Editing a nanobody against a chemoreceptor zinc-binding domain

The target is a chemoreceptor zinc-binding domain from unclassified Paracoccaceae, possibly part of a larger protein. The site spans helices and loops, mixing charged and hydrophobic side chains.

Target sequence: MVDVVAAKQEITDAIGAHGTWKMRLQTAAQTGRLQGRAVDLARDDLCRFGQWLGGLPPEMAGTDTAREVKRLHREFHNLAGGVARQVEAGDTAGARATLETGQLGECSTQLARALTSWKMALR

Starting nanobody, 124 residues: QVKLEESGGGLVQAGGSLRLSCAASERLFDGYQMAWFRQAPGAEREFVAVITWDGGSAYYADSVKGRFTISRDNAKVTVYLQMNNLKREDTAVYFCAVSTDEDMIFPKDFYDYWGQGTQVTVSS

Computed backbone of the complex, before any changes:
């Protein structure tokens, strides 16, 4: 049984957290300093939101909305992990070039939009 | 600065139970998370369980789900780890840790404050 108030809070926090990670990666690409390890950042199940998604009841997890959010969330972590690997390797120019493609930013925007729509639908 | 004091460790036979406690020196605010990690000899410190302060949500490593329960007493600023059905592989030094990072709850690199550790030894 999903508590609607708690679900809305998890979704709200996820919007902020994943937006913050985009900025953290931009800073890491400038400074060469990464908090954590790229292998952890690439995983979509080591963050609070990822754990919440994995625990959804089947009837909620199987909805088009939840599947879309899960796909975008995984894609976000894949892209974030890629930038993080470049920073860990000392390739800050490569990390910045990767960020300049806009792929992470586009994924982040798509994820935020999907999360906002989901939050609104949970009334 | 937050200081953490663990207690409750010891020697226990397989199948037994222990309850660990971690008292914080200062009241924790919303957004803080308190976790237990453990470290077996020769291994990296690994995540065990975390409880959020603001929502009472708890998350567990797969290896301990159903056997361990994390809980809190806000009045005492204390977090507990109830460990049931202990196994030899649970033998480790158990560390209490606190993080201000609301997102990355599993990697040890996101925990800012650590206790000294308490030894749990599970004998056959």
């Amino acid at each position: 049984m999903v508590d609607v108030v708690a679900a809305k809070q998890e979704i709200t926090d996820a919007i902020g957290a994943h937006g913050t990670w985009k900025m953290r990666l931009q800073t890491a690409a400038q400074t060469g300093r990464l908090q954590g390890r790229a292998v952890d950042l690439a995983r979509d199940d080591l963050c609070r939101f990822g754990q919440w998604l994995g625990g959804l009841p089947p009837e909620m997890a199987g909805t088009d909305t939840a599947r879309e959010v899960k796909r975008l969330h995984r894609e976000f972590h894949n892209l974030a992990g890629g930038v993080a690997r470049q920073v860990e390797a000392g390739d800050t120019a490569g990390a910045r070039a990767t960020l300049e493609t806009g792929q992470l930013g586009e994924c982040s925007t798509q994820l935020a939009r999907a999360l906002t729509s989901w939050k609104m639908a949970l009334r | 600065q937050v200081k953490l004091e663990e207690s409750g460790g010891g020697l226990v036979q397989a199948g037994g139970s222990l309850r660990l406690s971690c008292a914080a020196s200062e009241r924790l605010f919303d957004g803080y998370q308190m976790a237990w990690f453990r470290q077996a000899p020769g291994a990296e410190r690994e995540f065990v369980a975390v409880i959020t302060w603001d929502g009472g949500s708890a998350y567990y490593a797969d290896s301990v789900k159903g056997r361990f329960t994390i809980s809190r007493d806000n009045a005492k600023v204390t977090v507990y780890l109830q460990m049931n059905n202990l196994k030899r592989e649970d033998t480790a030094v158990y560390f209490c840790a606190v993080s201000t990072d609301e997102d990355m709850i599993f990697p040890k690199d996101f925990y800012d404050y650590w206790g000294q550790g308490t030894q749990v030894t599970v004998s056959s």

All structures and outcomes here are computed, so every binding effect is a prediction. Numbering is sequential along each chain, not by an antibody scheme.

The binder starts out leaning on its CDR3 loop, which meets target W21, R24 and the stretch from L46 to R48, while binder Y59 in CDR2 rests against target R48 and Q51. Each design edits the reference, the best design so far. Edited residues are always the binder's.

What happens with Y59→E, I105→L and D109→N?

Result: Computed binding goes down sharply. In the reference, Y59 lies against target R48 and Q51, I105 forms a backbone hydrogen bond with target L46, and D109 touches target G36 near the like-charged D40. The variant has no reliable pose, so the loss cannot be traced to one edit.

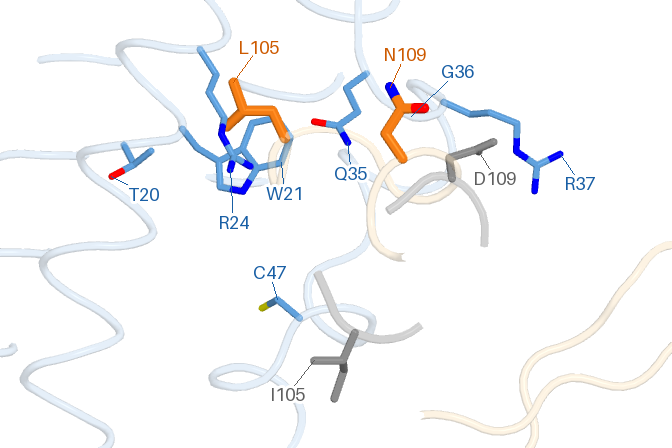
I105→L and D109→N overlaid on the earlier pose near target W21, R24 and G36, with old side chains gray, new ones orange and target residues blue. These views use one predicted model apiece and draw its polar contacts as dashes; the text goes by what most predictions agree on, which may be fewer bonds.

What does F106→N do in CDR3?

Result: The design scores far below the reference. F106 lies against target L46 and Q51, whereas with asparagine the model finds no dependable placement. A small polar amide is probably a poor cover for the hydrophobic leucine.

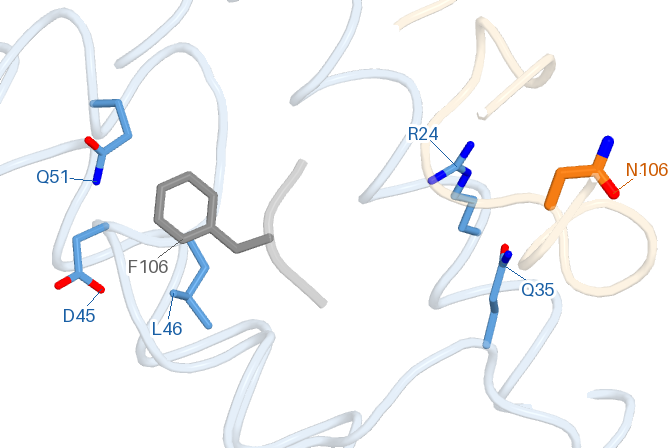
F106→N overlaid on the earlier pose, with target L46 and Q51.

How does the neighboring edit P107→V fare?

Result: Computed binding goes up, and this becomes the reference. Proline touches target D40 and L46, and valine keeps the L46 contact. Binder F106 now also reaches target C47, and binder F110 reaches target L41. Releasing proline's backbone constraint may let the loop settle more closely.

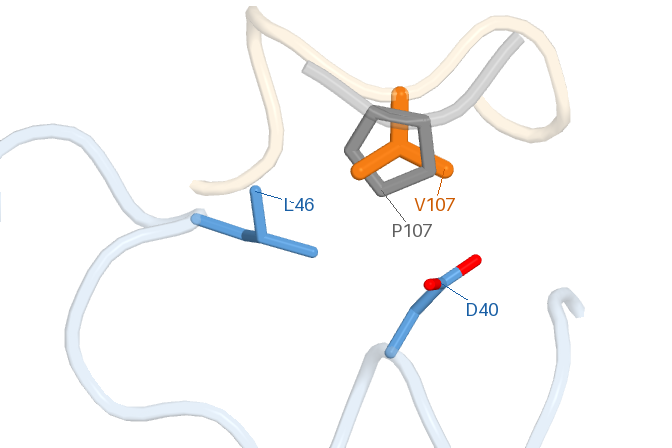
P107→V beside target D40 and L46.

What comes of Y59→V, D103→A and F110→L?

Result: This is expected to be a weaker binder. Y59, which in the current reference hydrogen-bonds to target E10 and R48, gives way to a valine with no lasting contact. A103 keeps the backbone bond to target R48 but loses the aspartate's hydrogen bond to target W21, which binder D101 picks up. L110 touches target W21 instead of L41. Lost polar contacts may contribute, though no edit is isolated.

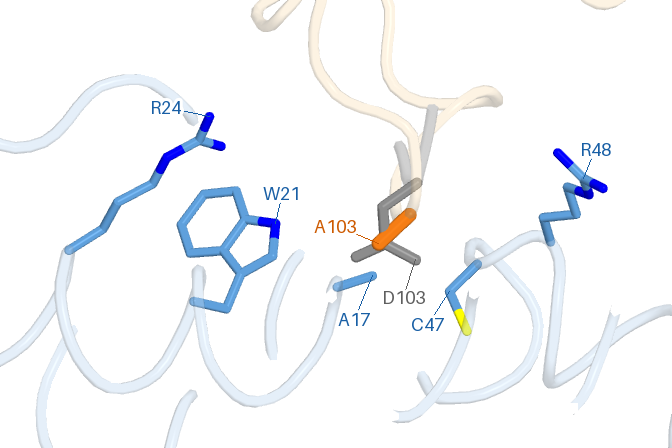
D103→A with target A17, W21 and R48.

What about I105→V, F106→Y and F110→K?

Result: The design is far inferior by the score. In the reference, I105 contacts target R48, F106 covers target L46 through R48 and Q51, and F110 meets target Q35, G36 and L41. No trustworthy pose emerges. Adding a hydroxyl and a charge to these nonpolar side chains could be costly, but the edits cannot be separated.

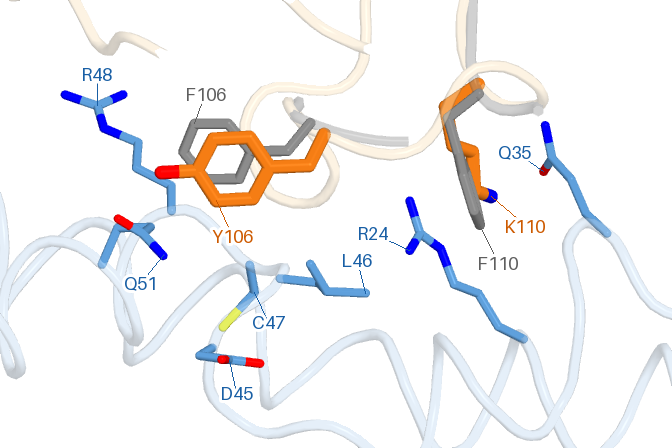
F106→Y and F110→K overlaid on the earlier pose, near target Q35, L46 and Q51.

What follows from V107→S?

Result: Computed binding drops steeply. Valine rests on target L46, while the serine variant cannot be placed with confidence. This suggests that the position needs nonpolar bulk, which valine and proline both supply.

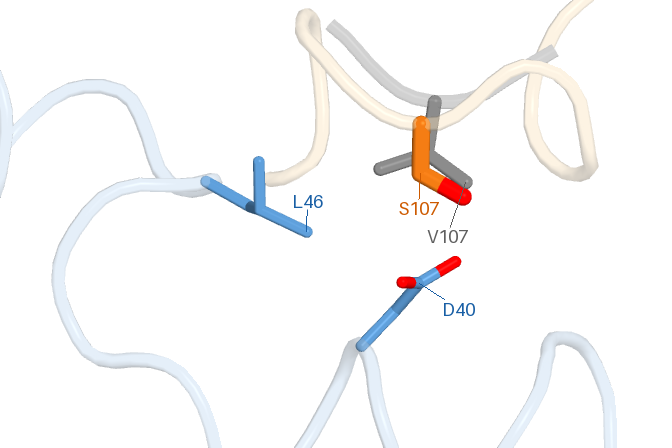
V107→S near target D40 and L46.

Does D101→E in CDR3 make a difference?

Result: It scores about level with the reference, which stays. Both acids form a salt bridge with target R24, and the contact with target L41 passes from binder F110 to M104. The flexible arginine apparently accommodates either length.

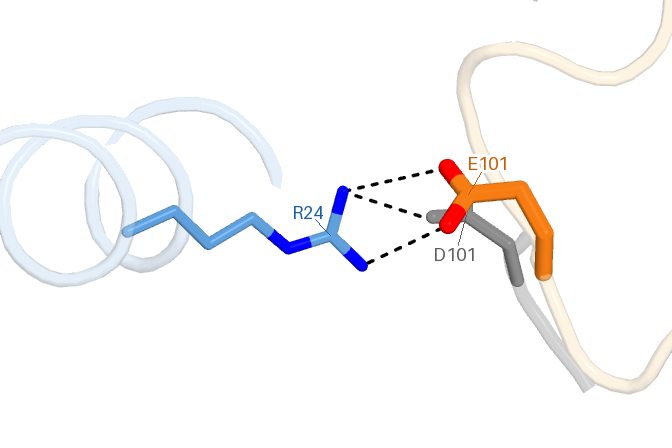
D101→E with target R24.

And D101→G at the same position?

Result: Computed binding goes down. Glycine gives up the salt bridge with target R24 and makes no stable contact, although binder V107 gains one with target D40. Since glutamate is tolerated, the negative charge seems to be what counts, though glycine may also loosen the loop.

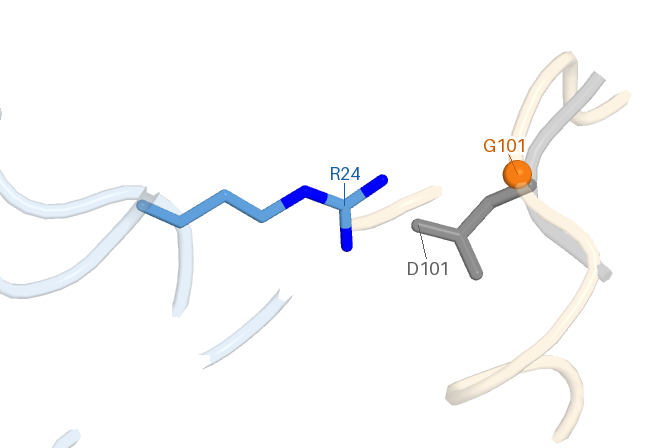
D101→G with target R24.

How do Y59→H, D103→N and F106→P turn out?

Result: A much weaker binder is expected. The edits alter Y59, bonded to target E10 and R48; D103, bonded to target W21 and R48; and F106, lying on target L46. Proline removes a backbone hydrogen-bond donor and asparagine removes a charge, but with the pose uncertain, the cause remains open.

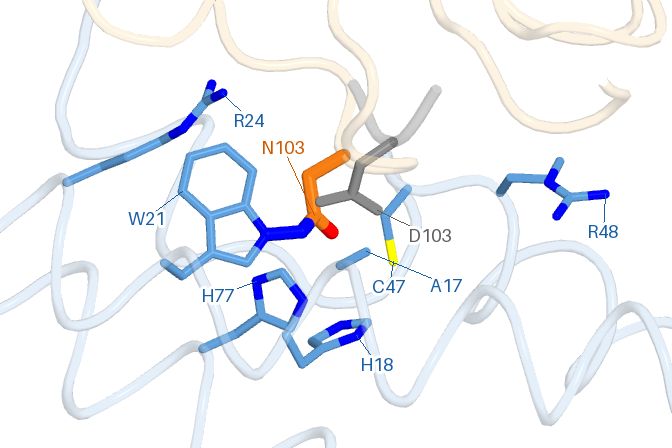
D103→N overlaid on the earlier pose, near target A17, W21 and R48.

What is the effect of V107→I?

Result: Computed binding is essentially unchanged, and valine stays. Isoleucine keeps the contact with target L46 and reaches target D40, while binder M104 slips off target L46. Either branched hydrophobic residue appears to serve.

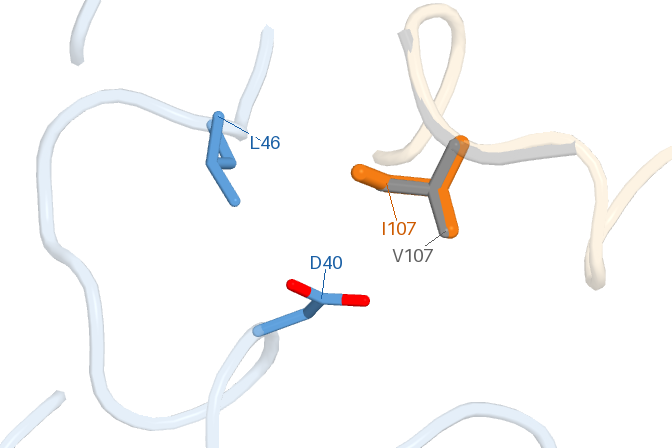
V107→I beside target D40 and L46.

Where do G31→K, Y59→W and F110→Y lead?

Result: The design scores above the reference and replaces it. Position 31, in CDR1, has no persistent target contact before or after. W59 still lies against target R48 but lacks tyrosine's hydrogen bonds. Y110 trades target L41 for W21 and hydrogen-bonds to the backbone of target Q35. Broad rings suit such surfaces, yet the gain belongs to the edits as a group.

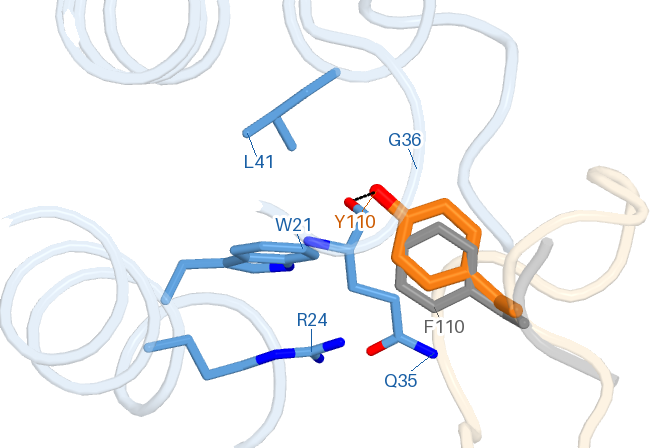
F110→Y with target W21, Q35, G36 and L41.

How does F106→M compare?

Result: It is superior by the score and is carried forward. Phenylalanine touches target L46, C47, R48 and Q51. Methionine keeps L46 and Q51 and adds a backbone hydrogen bond with L46, while binder W59 gains target Q51 and binder M104 leaves target L46. A flexible side chain that, unlike asparagine, remains hydrophobic may let the backbones pair more closely.

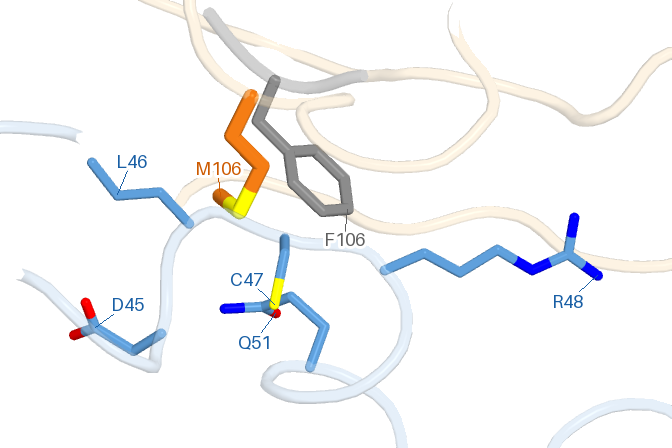
F106→M with target L46, C47, R48 and Q51.

What happens under M106→L, V107→P and Y110→F?

Result: Computed binding falls a long way. In the reference, M106 and V107 both sit on target L46, and Y110 bonds to the backbone of target Q35. The variant yields no credible pose. Proline has already scored below valine at 107, and branched leucine may fit differently from methionine, but neither is tested alone here.

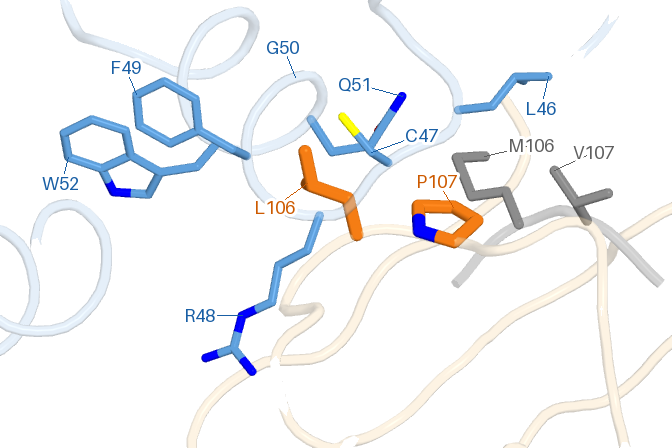
M106→L and V107→P overlaid on the earlier pose, near target L46, R48 and Q51.

Does T100→K in CDR3 change anything?

Result: The score barely moves, and the reference stands. Neither threonine nor lysine holds a contact with the target, so the new charge presumably has no partner.

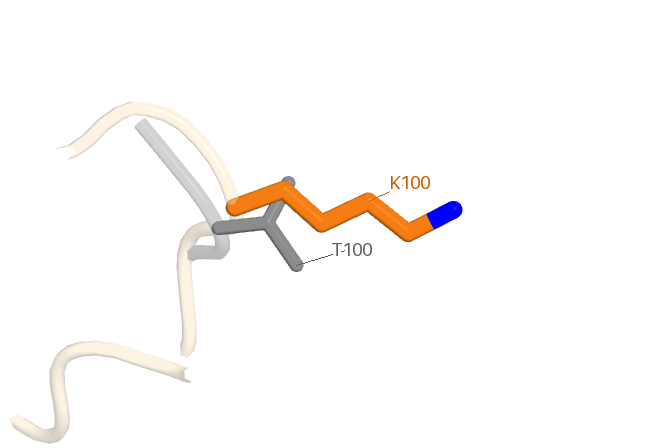
T100→K, with no target residue close enough to draw.

What do Q33→A, G56→R and Y110→F bring?

Result: This is expected to be a stronger binder and becomes the reference. Positions 33 in CDR1 and 56 in CDR2 make no sustained target contact in either form. F110 gives up the hydrogen bond to target Q35 and regains target L41. Binder I105 adds target C47, and binder E102 no longer sits near the like-charged target D13. These shifts may help, but they do not reveal which edit is responsible.

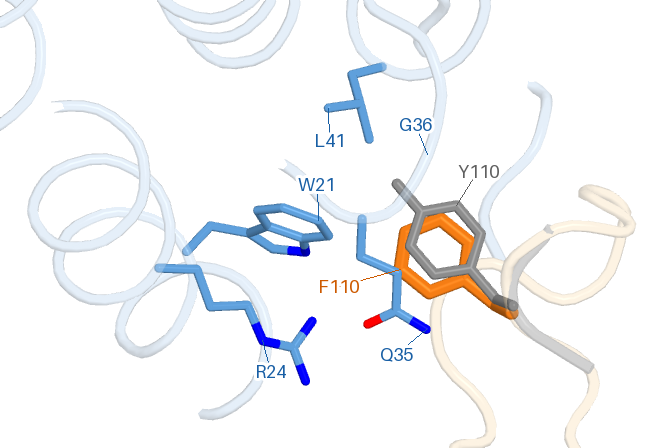
Y110→F with target W21, Q35, G36 and L41.

This design is the overall best, scoring far above the start with a confidently modeled interface. It carries G31→K, Q33→A, G56→R, Y59→W, F106→M and P107→V, with position 110 back at phenylalanine.

Final sequence: QVKLEESGGGLVQAGGSLRLSCAASERLFDKYAMAWFRQAPGAEREFVAVITWDGRSAWYADSVKGRFTISRDNAKVTVYLQMNNLKREDTAVYFCAVSTDEDMIMVKDFYDYWGQGTQVTVSS

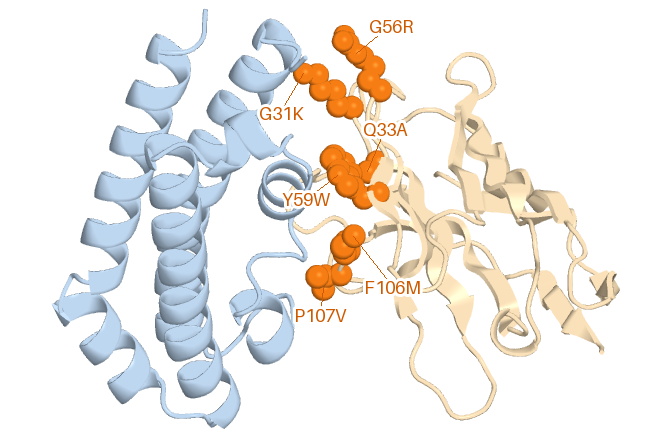
The final complex, target pale blue and binder pale orange, with side chains that differ from the start as orange spheres.

For this target, the predictions favor a CDR3 that pairs backbone to backbone with the target loop, through binder D103 to target R48 and binder I105 and M106 to target L46. The clearest side-chain preferences, from single edits, are methionine at binder 106, valine or isoleucine at 107, and an acid at 101 facing target R24.

With less direct evidence, they favor aromatics at binder 59, against target R48 and Q51, and at 110, against target W21, Q35 and G36. The final model also has binder M104 on target W21, binder D103 hydrogen-bonded to that tryptophan, and salt bridges from binder E102 to target R48 and framework E44 to target R37. The changes to avoid, by these predictions, are small polar residues at binder 106 or 107, proline in place of valine at 107, and stripping the acidic side chain from 101.